# Reading a nanobody interface on a bacterial methylase, one change at a time

Target, a pseudaminic acid biosynthesis-associated methylase from bacteria (possibly one domain of it): MIEFGANRGMNLQALQLLMPSTKQNAIEINDTAVAELQKIIPLEHIFHQSILAWSSPQQWDLTLIKGVLIHINPDELANVYQKLVGSCKKYLLLVEYYNPSPMMVSYRGHSERLYKRDFAGEIMASYPQMKLINYGFMYKGDKNFPQDDLTYFLLEKNPSTQ

Starting nanobody, the first parent sequence: QVQLVESGGGLVQAGDSLTLSCAASGRTRGVLSYGWFRQHPGKEREFVASIFVISDSTYYADSVKGRFTISRDDVKNMVYLQMNSLKPEDTAVYYCAAARRLMGLRSPEEADYWGQGTQVTVSS

A model of the two together, with the target as the first chain:
């Protein structure tokens, strides 16, 4: 598998419990985060660079991106989608804030911008080989933050009997 | 809606082998885990084995590890439990289970769908 924007590898550690035999790879730009990732996965499986600059002819059975697409400038999304689909051999797992229409949200008290939109729907529109097989809410039940729940979308590339 | 139908239960002797089958039908495409649970008389359902669809990763209860093997056939929508070196303590009703959640299937609360169960009886 490969994770786009793996940070310190918290998602990779969680997936190791669920998929202990799966070889893990990561794309991460932050020096401190890469130093932590080296404790979890071999250095040769870490792409220490921006996802915007990253390119590889390799494909992985599972491509994961979580909490990253919402920070990407909309002008760059088409390029990131191409890299996500191109790296995906079988499964693409998106974990992001969902919105049916493109929306920019300013984070309270700071200049950081969040771009909520239908990332899965946009990928499927541009890449007809990608089919939605499951979706759901990953975080629920905090009564203080019910509207900012993360949604996962599991896409399959070229399903055999569709 | 997913339907699960178990088969292959029966009466066997200690040390024998038995294969349980589970036929899955309906909207199976979004199922992310399949598993086997068992219920001893007067007890709650306990975890036996599960398989995660994305990676085919398998999990076993300590009591069956090395003796039982879970597998699946995606084309036939079948889930199997190969039970080897059966013991009298393996006597139970065995249930096929399925989950649509993006997590492991290791407790009854995690299952979304259940079969009706099949009796396995191991005599000494």
């Amino acid at each position: 598998m490969i994770e786009f924007g793996a940070n310190r590898g918290m998602n990779l550690q969680a997936l190791q419990l669920l998929m202990p035999s799966t070889k893990q790879n990561a794309i991460e730009i932050n020096d401190t985060a890469v130093a932590e990732l080296q404790k979890i996965i071999p250095l040769e499986h870490i792409f220490h660079q921006s996802i915007l600059a990253w390119s590889s002819p390799q494909q992985w059975d599972l491509t994961l991106i979580k909490g990253v697409l919402i920070h990407i400038n909309p002008d760059e999304l088409a390029n990131v989608y191409q890299k996500l689909v191109g790296s995906c051999k079988k499964y693409l797992l998106l974990v992001e804030y969902y919105n049916p229409s493109p929306m920019m949200v300013s984070y309270r008290g700071h200049s950081e911008r969040l771009y909520k939109r239908d990332f899965a729907g946009e990928i499927m529109a541009s890449y007809p080989q990608m089919k939605l097989i499951n979706y759901g809410f990953m975080y629920k039940g905090d009564k203080n933050f019910p509207q900012d729940d993360l949604t996962y979308f599991l896409l399959e590339k070229n399903p055999s009997t569709q | 809606q997913v339907q699960l139908v178990e088969s292959g239960g029966g009466l066997v002797q200690a040390g024998d082998s038995l294969t349980l089958s589970c036929a899955a039908s309906g909207r199976t495409r979004g199922v992310l885990s399949y598993g086997w649970f068992r219920q001893h008389p007067g007890k709650e359902r306990e975890f036996v084995a599960s398989i995660f669809v994305i990676s085919d990763s398998t999990y076993y209860a300590d009591s069956v590890k090395g003796r039982f093997t879970i597998s699946r056939d995606d084309v036939k929508n079948m889930v199997y439990l190969q039970m080897n070196s059966l013991k009298p303590e393996d006597t139970a009703v065995y249930y096929c289970a399925a989950a649509r959640r993006l997590m492991g299937l290791r407790s009854p609360e995690e299952a979304d769908y259940w079969g009706q169960g099949t009796q396995v009886t191991v005599s000494s």

Residues are numbered sequentially along each chain, not by an antibody scheme. Every structure and binding effect described here is computed; none has been measured.

The target's site combines a helix end (Leu17, Leu18), the loop after it (Met19 to Thr22) and a patch of strands including Tyr91, Leu93, Ile133, Asn134, Tyr152 and Leu154. It is largely greasy, with polar groups at its edges.

In the starting model, the binder's second loop covers the helix end. Phe52 lies against Leu18 and Met19, Ser55 touches Met19, and the Tyr59 side chain hydrogen-bonds to the backbone of Leu17 and Leu18. Ile54 reaches Tyr91 and Leu154. In the first loop, Arg29 meets Ile133 and Gln162, while the backbone of Gly30 bonds to Asn134. In the third, the backbone of Arg100 also bonds to Asn134, and Leu102 sits among Leu93, Met138 and Tyr152.

## F52Y/Y59I

Q: In what direction, if any, would F52Y/Y59I move binding to the target?

A: No direction; predicted binding stays about level, and the parent sequence is kept. Tyr52 still rests against the target's Met19 but leaves Leu18. Ile59 loses the tyrosine's hydrogen bond and only grazes Leu17 and Leu18. Perhaps keeping an aromatic ring at 52 helps offset that loss.

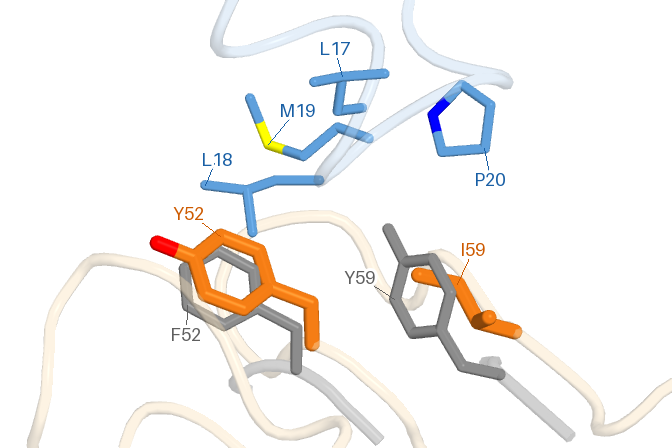
Close-up of Y59I and F52Y near target residues Leu17, Leu18, Met19 and Pro20, with the old side chains gray, the new ones orange and the target's residues blue. Here and below, any dashes link polar atoms that lie close in one sampled model; some don't hold up in repeat predictions, and the text doesn't count them.

## R29K/L32E/S57G

Q: Would the R29K/L32E/S57G candidate bind the target less well than the parent sequence?

A: Yes, far less well, by prediction, so none of the three changes is kept. The model finds no dependable placement for the altered residues. In the parent, Leu32 lies lightly by the target's Asn134 and Leu154, and Ser57 lightly by Leu18, Met19 and Pro20. A charged Glu32 probably suits greasy Leu154 poorly, though the three changes cannot be separated.

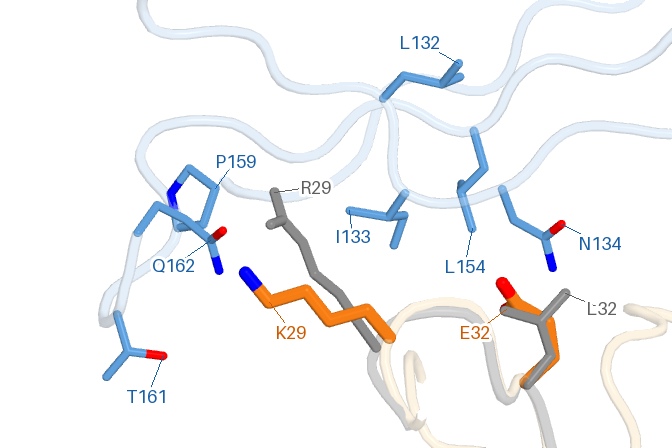
Close-up of R29K and L32E, laid onto the earlier design's pose, near target residues Ile133, Asn134, Leu154 and Gln162.

## F52L/Y59F

Q: What does F52L/Y59F do to binding?

A: It is predicted to weaken binding, and the parent sequence stands. Leu52 makes only slight contact with the target's Leu18 and Met19. Phe59 keeps its ring against Leu18 but has no hydroxyl for the old hydrogen bond. Leucine's smaller, non-aromatic side chain may cover this patch less well than phenylalanine, even though Leu32 gains contact with Leu154.

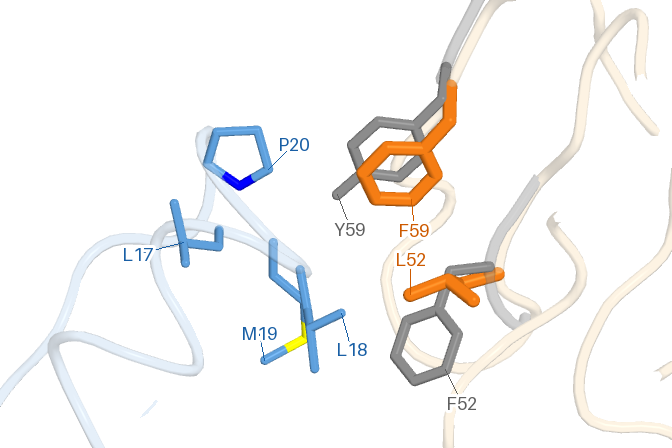
Close-up of Y59F and F52L near target residues Leu17, Leu18, Met19 and Pro20.

## R29K/G104T

Q: Would you be able to tell me whether R29K/G104T damages the interface between this binder and the target?

A: No, it likely benefits binding, and both changes enter the parent sequence. Lys29 stays against the target's Ile133 and swaps the arginine's hydrogen bond to Gln162 for a salt bridge with Glu156. That pairing of opposite charges plausibly helps, but the gain belongs to the pair of changes. Thr104, in the third loop, only skims Leu18, as Gly104 did. Nearby, Ile54 gains Met19 while Leu102 loses Leu93.

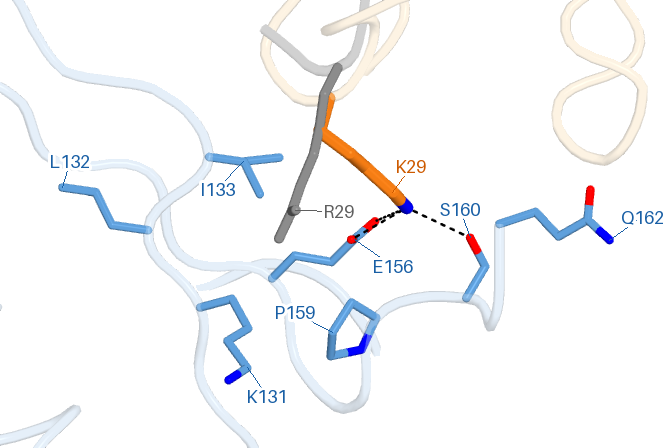
Close-up of R29K near target residues Ile133, Glu156 and Gln162.

## S57D

Q: Does the S57D candidate bind the target more tightly or more loosely than the parent sequence does?

A: More tightly, the model predicts, and Asp57 is carried forward. Ser57 had only light contact with the target's Leu18, Met19 and Pro20. Asp57 settles against Met19, Pro20 and Ser21, and hydrogen-bonds to both the backbone and side chain of Ser21. As the only change, it earns the credit; its charged, polar side chain probably suits this polar spot in the loop.

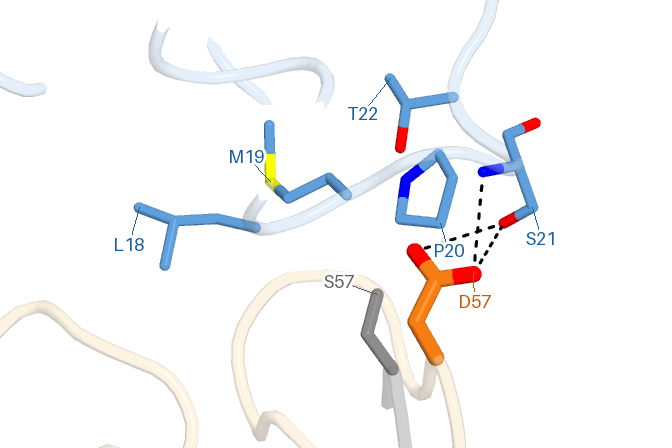
Close-up of S57D near target residues Met19, Pro20 and Ser21.

## R100Q/T104F

Q: Which way, if any, would R100Q/T104F shift binding to the target?

A: Sharply downward, by prediction, so the parent sequence stays. Gln100 keeps the backbone bond to the target's Asn134, and Phe104 gains contact with Leu17 and Leu18. Tyr59 also bonds to the backbone of Leu17, while Asp57 loses its packing against Ser21. These mostly favorable contacts do not explain so large a drop, nor show which change causes it.

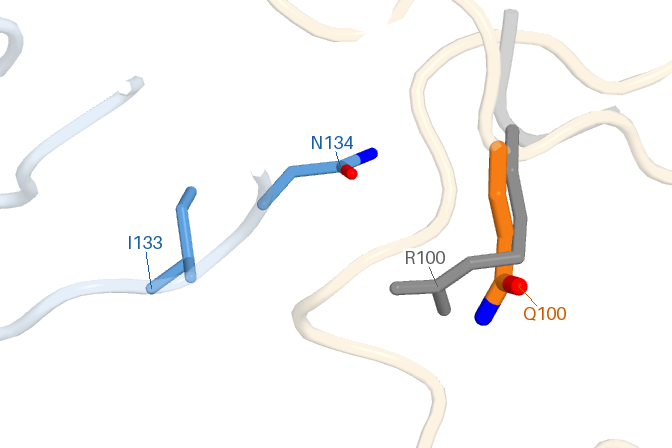
Close-up of R100Q near target residues Ile133 and Asn134.

## G30M/D57I

Q: Would the G30M/D57I candidate bind less well than the parent sequence?

A: Yes, much less well, according to the prediction, and neither change is adopted. The parent has a backbone bond from Gly30 to the target's Asn134 and the Asp57 bonds to Ser21. Neither new residue has a reliable modelled position. Ile57's greasy side chain cannot form hydrogen bonds like those of Asp57, a likely part of the loss.

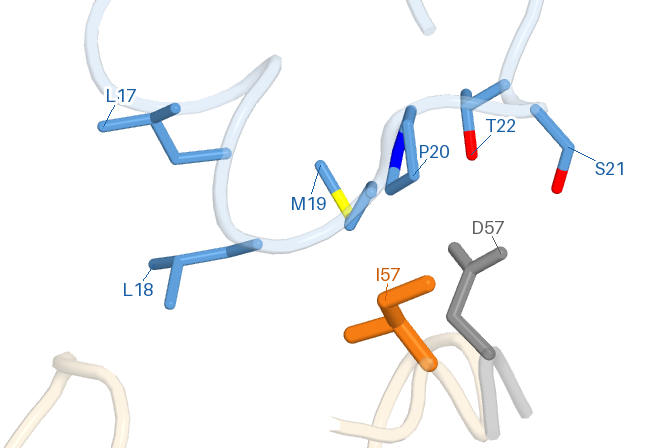
Close-up of D57I near target residues Met19, Pro20 and Ser21.

## R100L

Q: What does R100L do to binding?

A: It weakens binding in the prediction, and Arg100 remains. Leu100 makes the same backbone bond to the target's Asn134, so the listed contacts do not explain the decline. The side chain evidently matters to the prediction in some way that this bond does not capture.

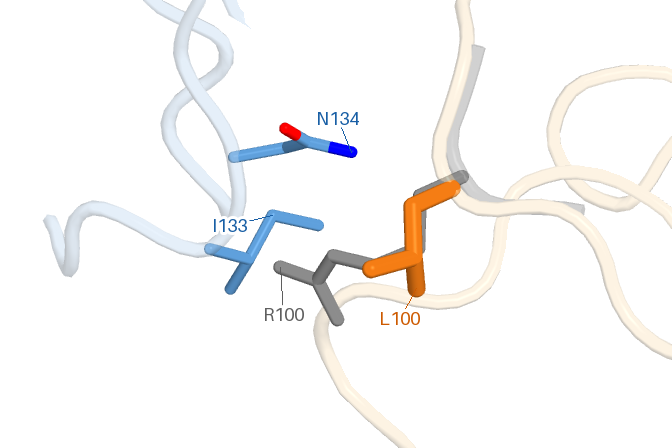
Close-up of R100L near target residues Ile133 and Asn134.

## D57T

Q: Does D57T damage the interface between this binder and the target?

A: Yes, binding likely suffers badly, and Asp57 is retained. Thr57 touches only the target's Pro20, losing Met19, Ser21 and both hydrogen bonds to Ser21. Ile54 also lets go of Met19, while Tyr59 gains a bond to the backbone of Leu17. Threonine is polar but uncharged and shorter, which probably leaves it a poor stand-in for aspartate.

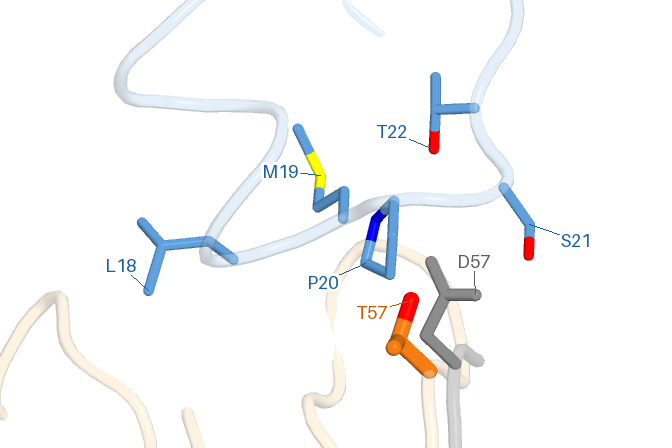
Close-up of D57T near target residues Met19, Pro20 and Ser21.

## L32F

Q: Is the L32F candidate a tighter or a looser binder than the parent sequence?

A: Looser, unfortunately, by prediction, so Leu32 stays. Phe32 keeps the target's Asn134 and adds Tyr152 and Leu154, and Tyr59 gains a bond to the backbone of Leu17. More contact does not mean better predicted binding here. The bulkier ring may fit less comfortably, but the contacts alone do not show why.

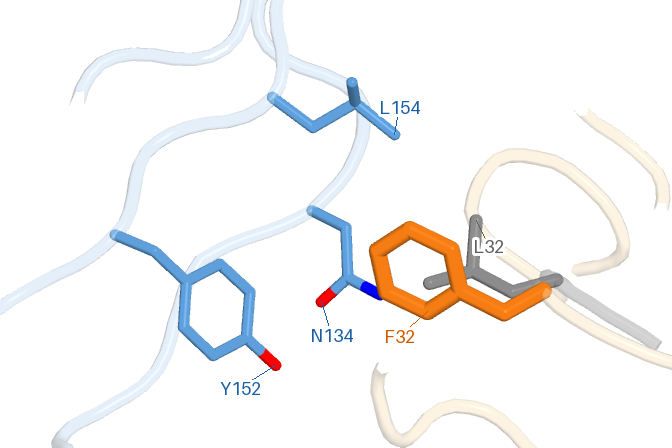
Close-up of L32F near target residues Asn134, Tyr152 and Leu154.

## S55F

Q: In what direction would S55F move binding, if it moves at all?

A: Far downward, the model predicts, and the parent sequence is unchanged. Phe55 keeps the target's Met19 and spreads onto Thr22, Asp61 and Leu62. Meanwhile, Lys29 loses Ile133 and Asp57 loses its packing against Ser21. A large ring in place of a small serine probably disturbs its neighbors' fit.

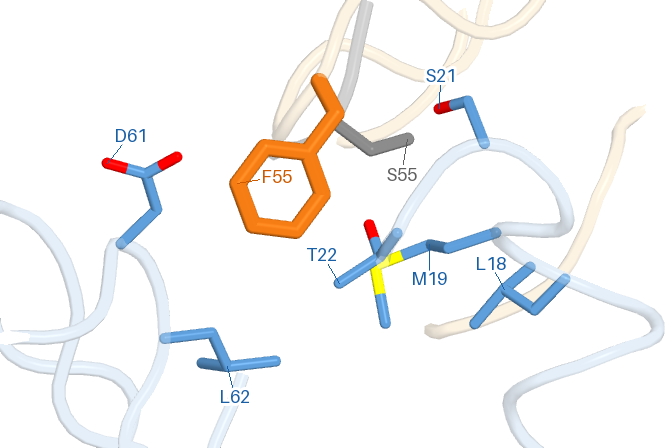
Close-up of S55F near target residues Met19, Thr22, Asp61 and Leu62.

## G30P/A99L/R100E

Q: Would the G30P/A99L/R100E candidate bind the target less well than the parent sequence?

A: No, it is expected to bind better, and all three changes join the parent sequence. Pro30 and Glu100 preserve the backbone bonds to the target's Asn134. Leu99, like Ala99, has no steady target contact, while the unchanged Leu32 now also reaches Leu154. That added greasy contact may help, but nothing here divides the credit among the three.

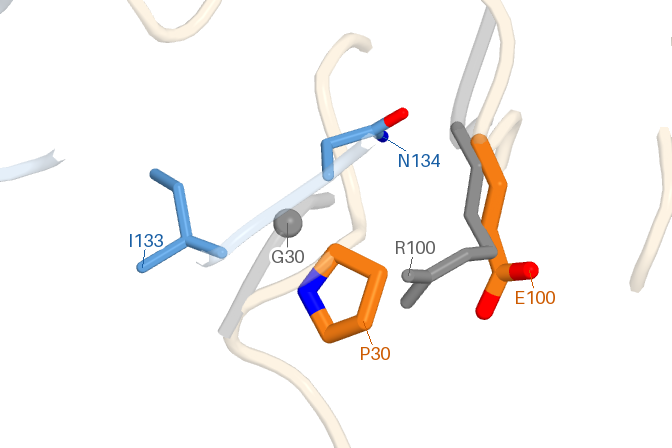
Close-up of R100E and G30P near target residues Ile133 and Asn134.

## L32Y/Y59W

Q: What effect does L32Y/Y59W have on binding?

A: It weakens predicted binding severely, and both changes are dropped. The parent's Leu32 rests on the target's Asn134 and Leu154, and its Tyr59 side chain bonds to the backbone of Leu18. Neither replacement is placed reliably. Both are bulkier, so crowding is a reasonable suspicion, but the pair cannot be untangled.

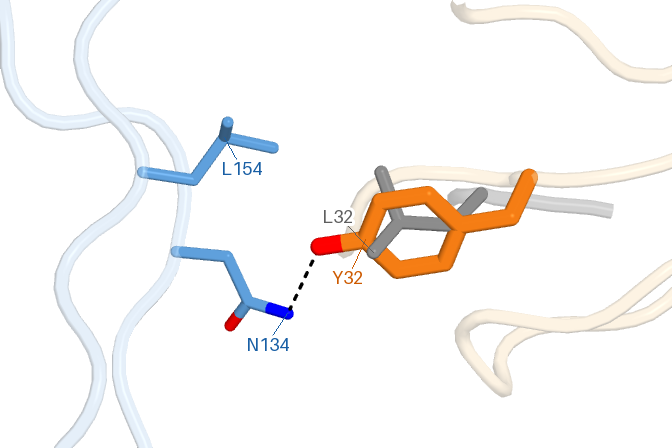
Close-up of L32Y near target residues Asn134 and Leu154.

## F52D/S55R

Q: Can you say whether F52D/S55R harms the interface between this binder and the target?

A: Yes, binding likely suffers greatly, so Phe52 and Ser55 stay. In the parent, Phe52 covers the target's Leu18 and Met19, and Ser55 touches Met19. The model gives neither Asp52 nor Arg55 a trustworthy position. Two charged side chains are probably a poor match for this greasy patch.

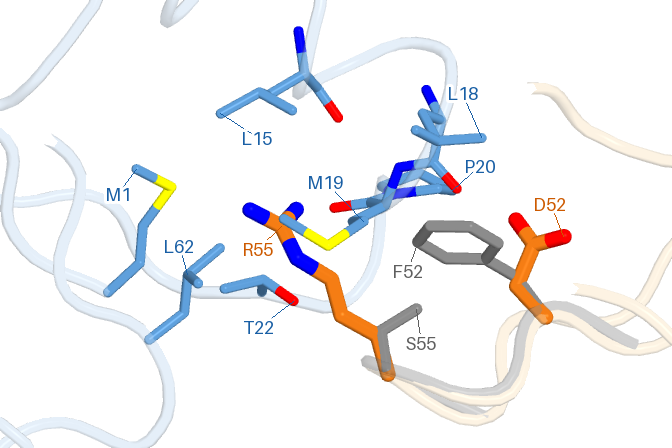
Close-up of S55R and F52D, laid onto the earlier design's pose, near target residues Leu18, Met19 and Thr22.

## D57Y/Y59F/M103F

Q: Does the D57Y/Y59F/M103F candidate hold the target more tightly or more loosely than the parent sequence?

A: Much more loosely, by prediction, and no change is kept. Tyr57 still meets the target's Pro20 and Ser21 but loses Met19 and both hydrogen bonds to Ser21. Phe59 trades its bond to the Leu18 backbone for packing, Phe103 touches Leu18 as lightly as Met103 did, and Ile54 loses Met19. Losing Asp57's bonds probably contributes.

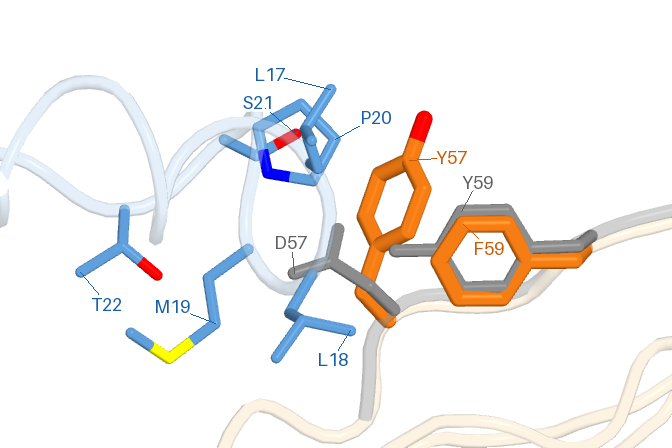
Close-up of D57Y and Y59F near target residues Leu18, Met19, Pro20 and Ser21.

## S55L/D57Y

Q: Where would S55L/D57Y take binding to the target: up, down or nowhere?

A: Steeply down, in the prediction, leaving the parent sequence in place. Leu55 leaves the target's Met19 for Asp61, a greasy side chain beside a charged one. Tyr57 touches Met19 and Pro20 without the bonds to Ser21, and Phe52 loses Leu18. The binder's Asp74 gains a hydrogen bond to Ser160, which apparently does not compensate.

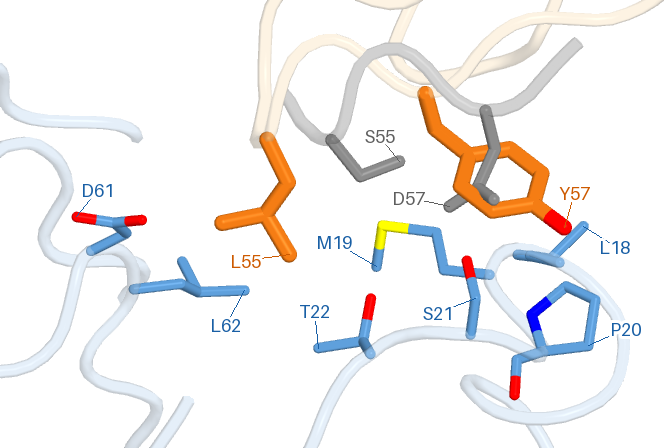
Close-up of D57Y and S55L near target residues Met19, Pro20, Ser21 and Asp61.

## F52I/Y59Q

Q: Would the F52I/Y59Q candidate bind less well than the parent sequence?

A: Yes, far less well, by prediction, so neither change is accepted. Ile52 still covers the target's Leu18 and Met19, but without an aromatic ring. Gln59 only brushes Leu17 and loses the bond to the Leu18 backbone, while Leu102 loses Tyr152. These losses fit the decline, though the share due to each change is unknown.

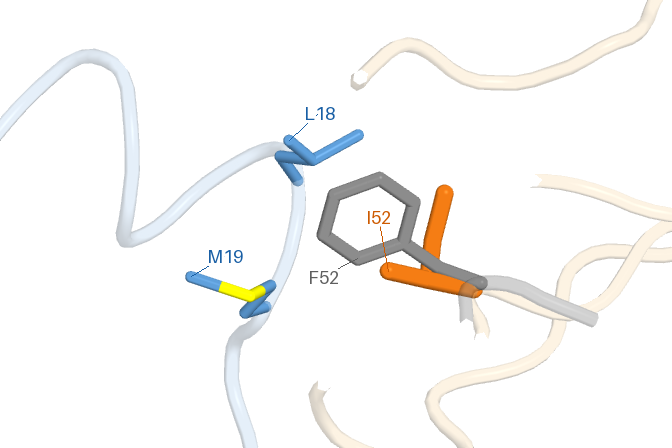
Close-up of F52I near target residues Leu18 and Met19.

## The best design

The best design carries R29K, G30P, S57D, A99L, R100E and G104T, and is predicted to bind far better than the starting nanobody.

Final sequence: QVQLVESGGGLVQAGDSLTLSCAASGRTKPVLSYGWFRQHPGKEREFVASIFVISDDTYYADSVKGRFTISRDDVKNMVYLQMNSLKPEDTAVYYCAALERLMTLRSPEEADYWGQGTQVTVSS

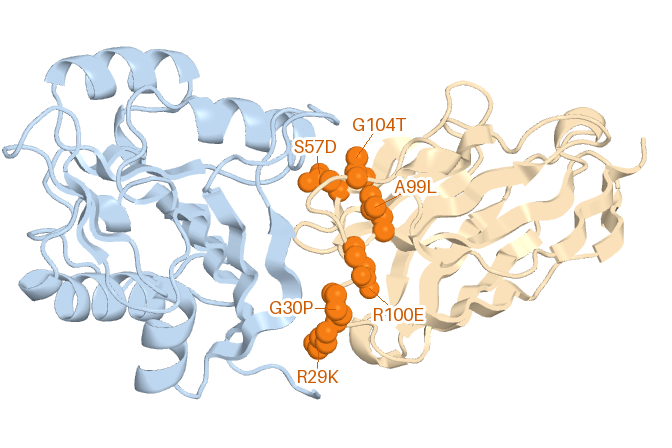
The whole final complex, with the target pale blue, the binder pale orange and the side chains that differ from the start shown as orange spheres.

## What this target wants from a binder

The clearest lesson is at position 57. The predictions favor aspartate, which can hydrogen-bond to the target's Ser21. Serine does less well and threonine much less well in single changes, and the candidates with isoleucine or tyrosine also fall short.

Against Leu18 and Met19, they favor an aromatic residue at 52: phenylalanine, with tyrosine tolerated alongside Y59I. Leucine, isoleucine and aspartate appear only in losing combinations. Position 55 should stay small; phenylalanine alone is costly, and leucine and arginine fare badly in company. Tyrosine at 59 is the safe choice, but its hydrogen bond is not proven essential.

At 32, leucine is favored over phenylalanine, with tyrosine and glutamate doubtful. Ile54 and Leu102 supply further greasy contact and were never varied. Lysine at 29 can pair with Glu156, although its benefit was never isolated.

Near Asn134, proline at 30 and glutamate at 100 belong to a successful combination. Leucine at 100 is unfavorable alone, even with the backbone bond intact. Above all, the predictions advise against judging a change by added contact: bulky residues at 32 and 55 touch more of the target and still do worse.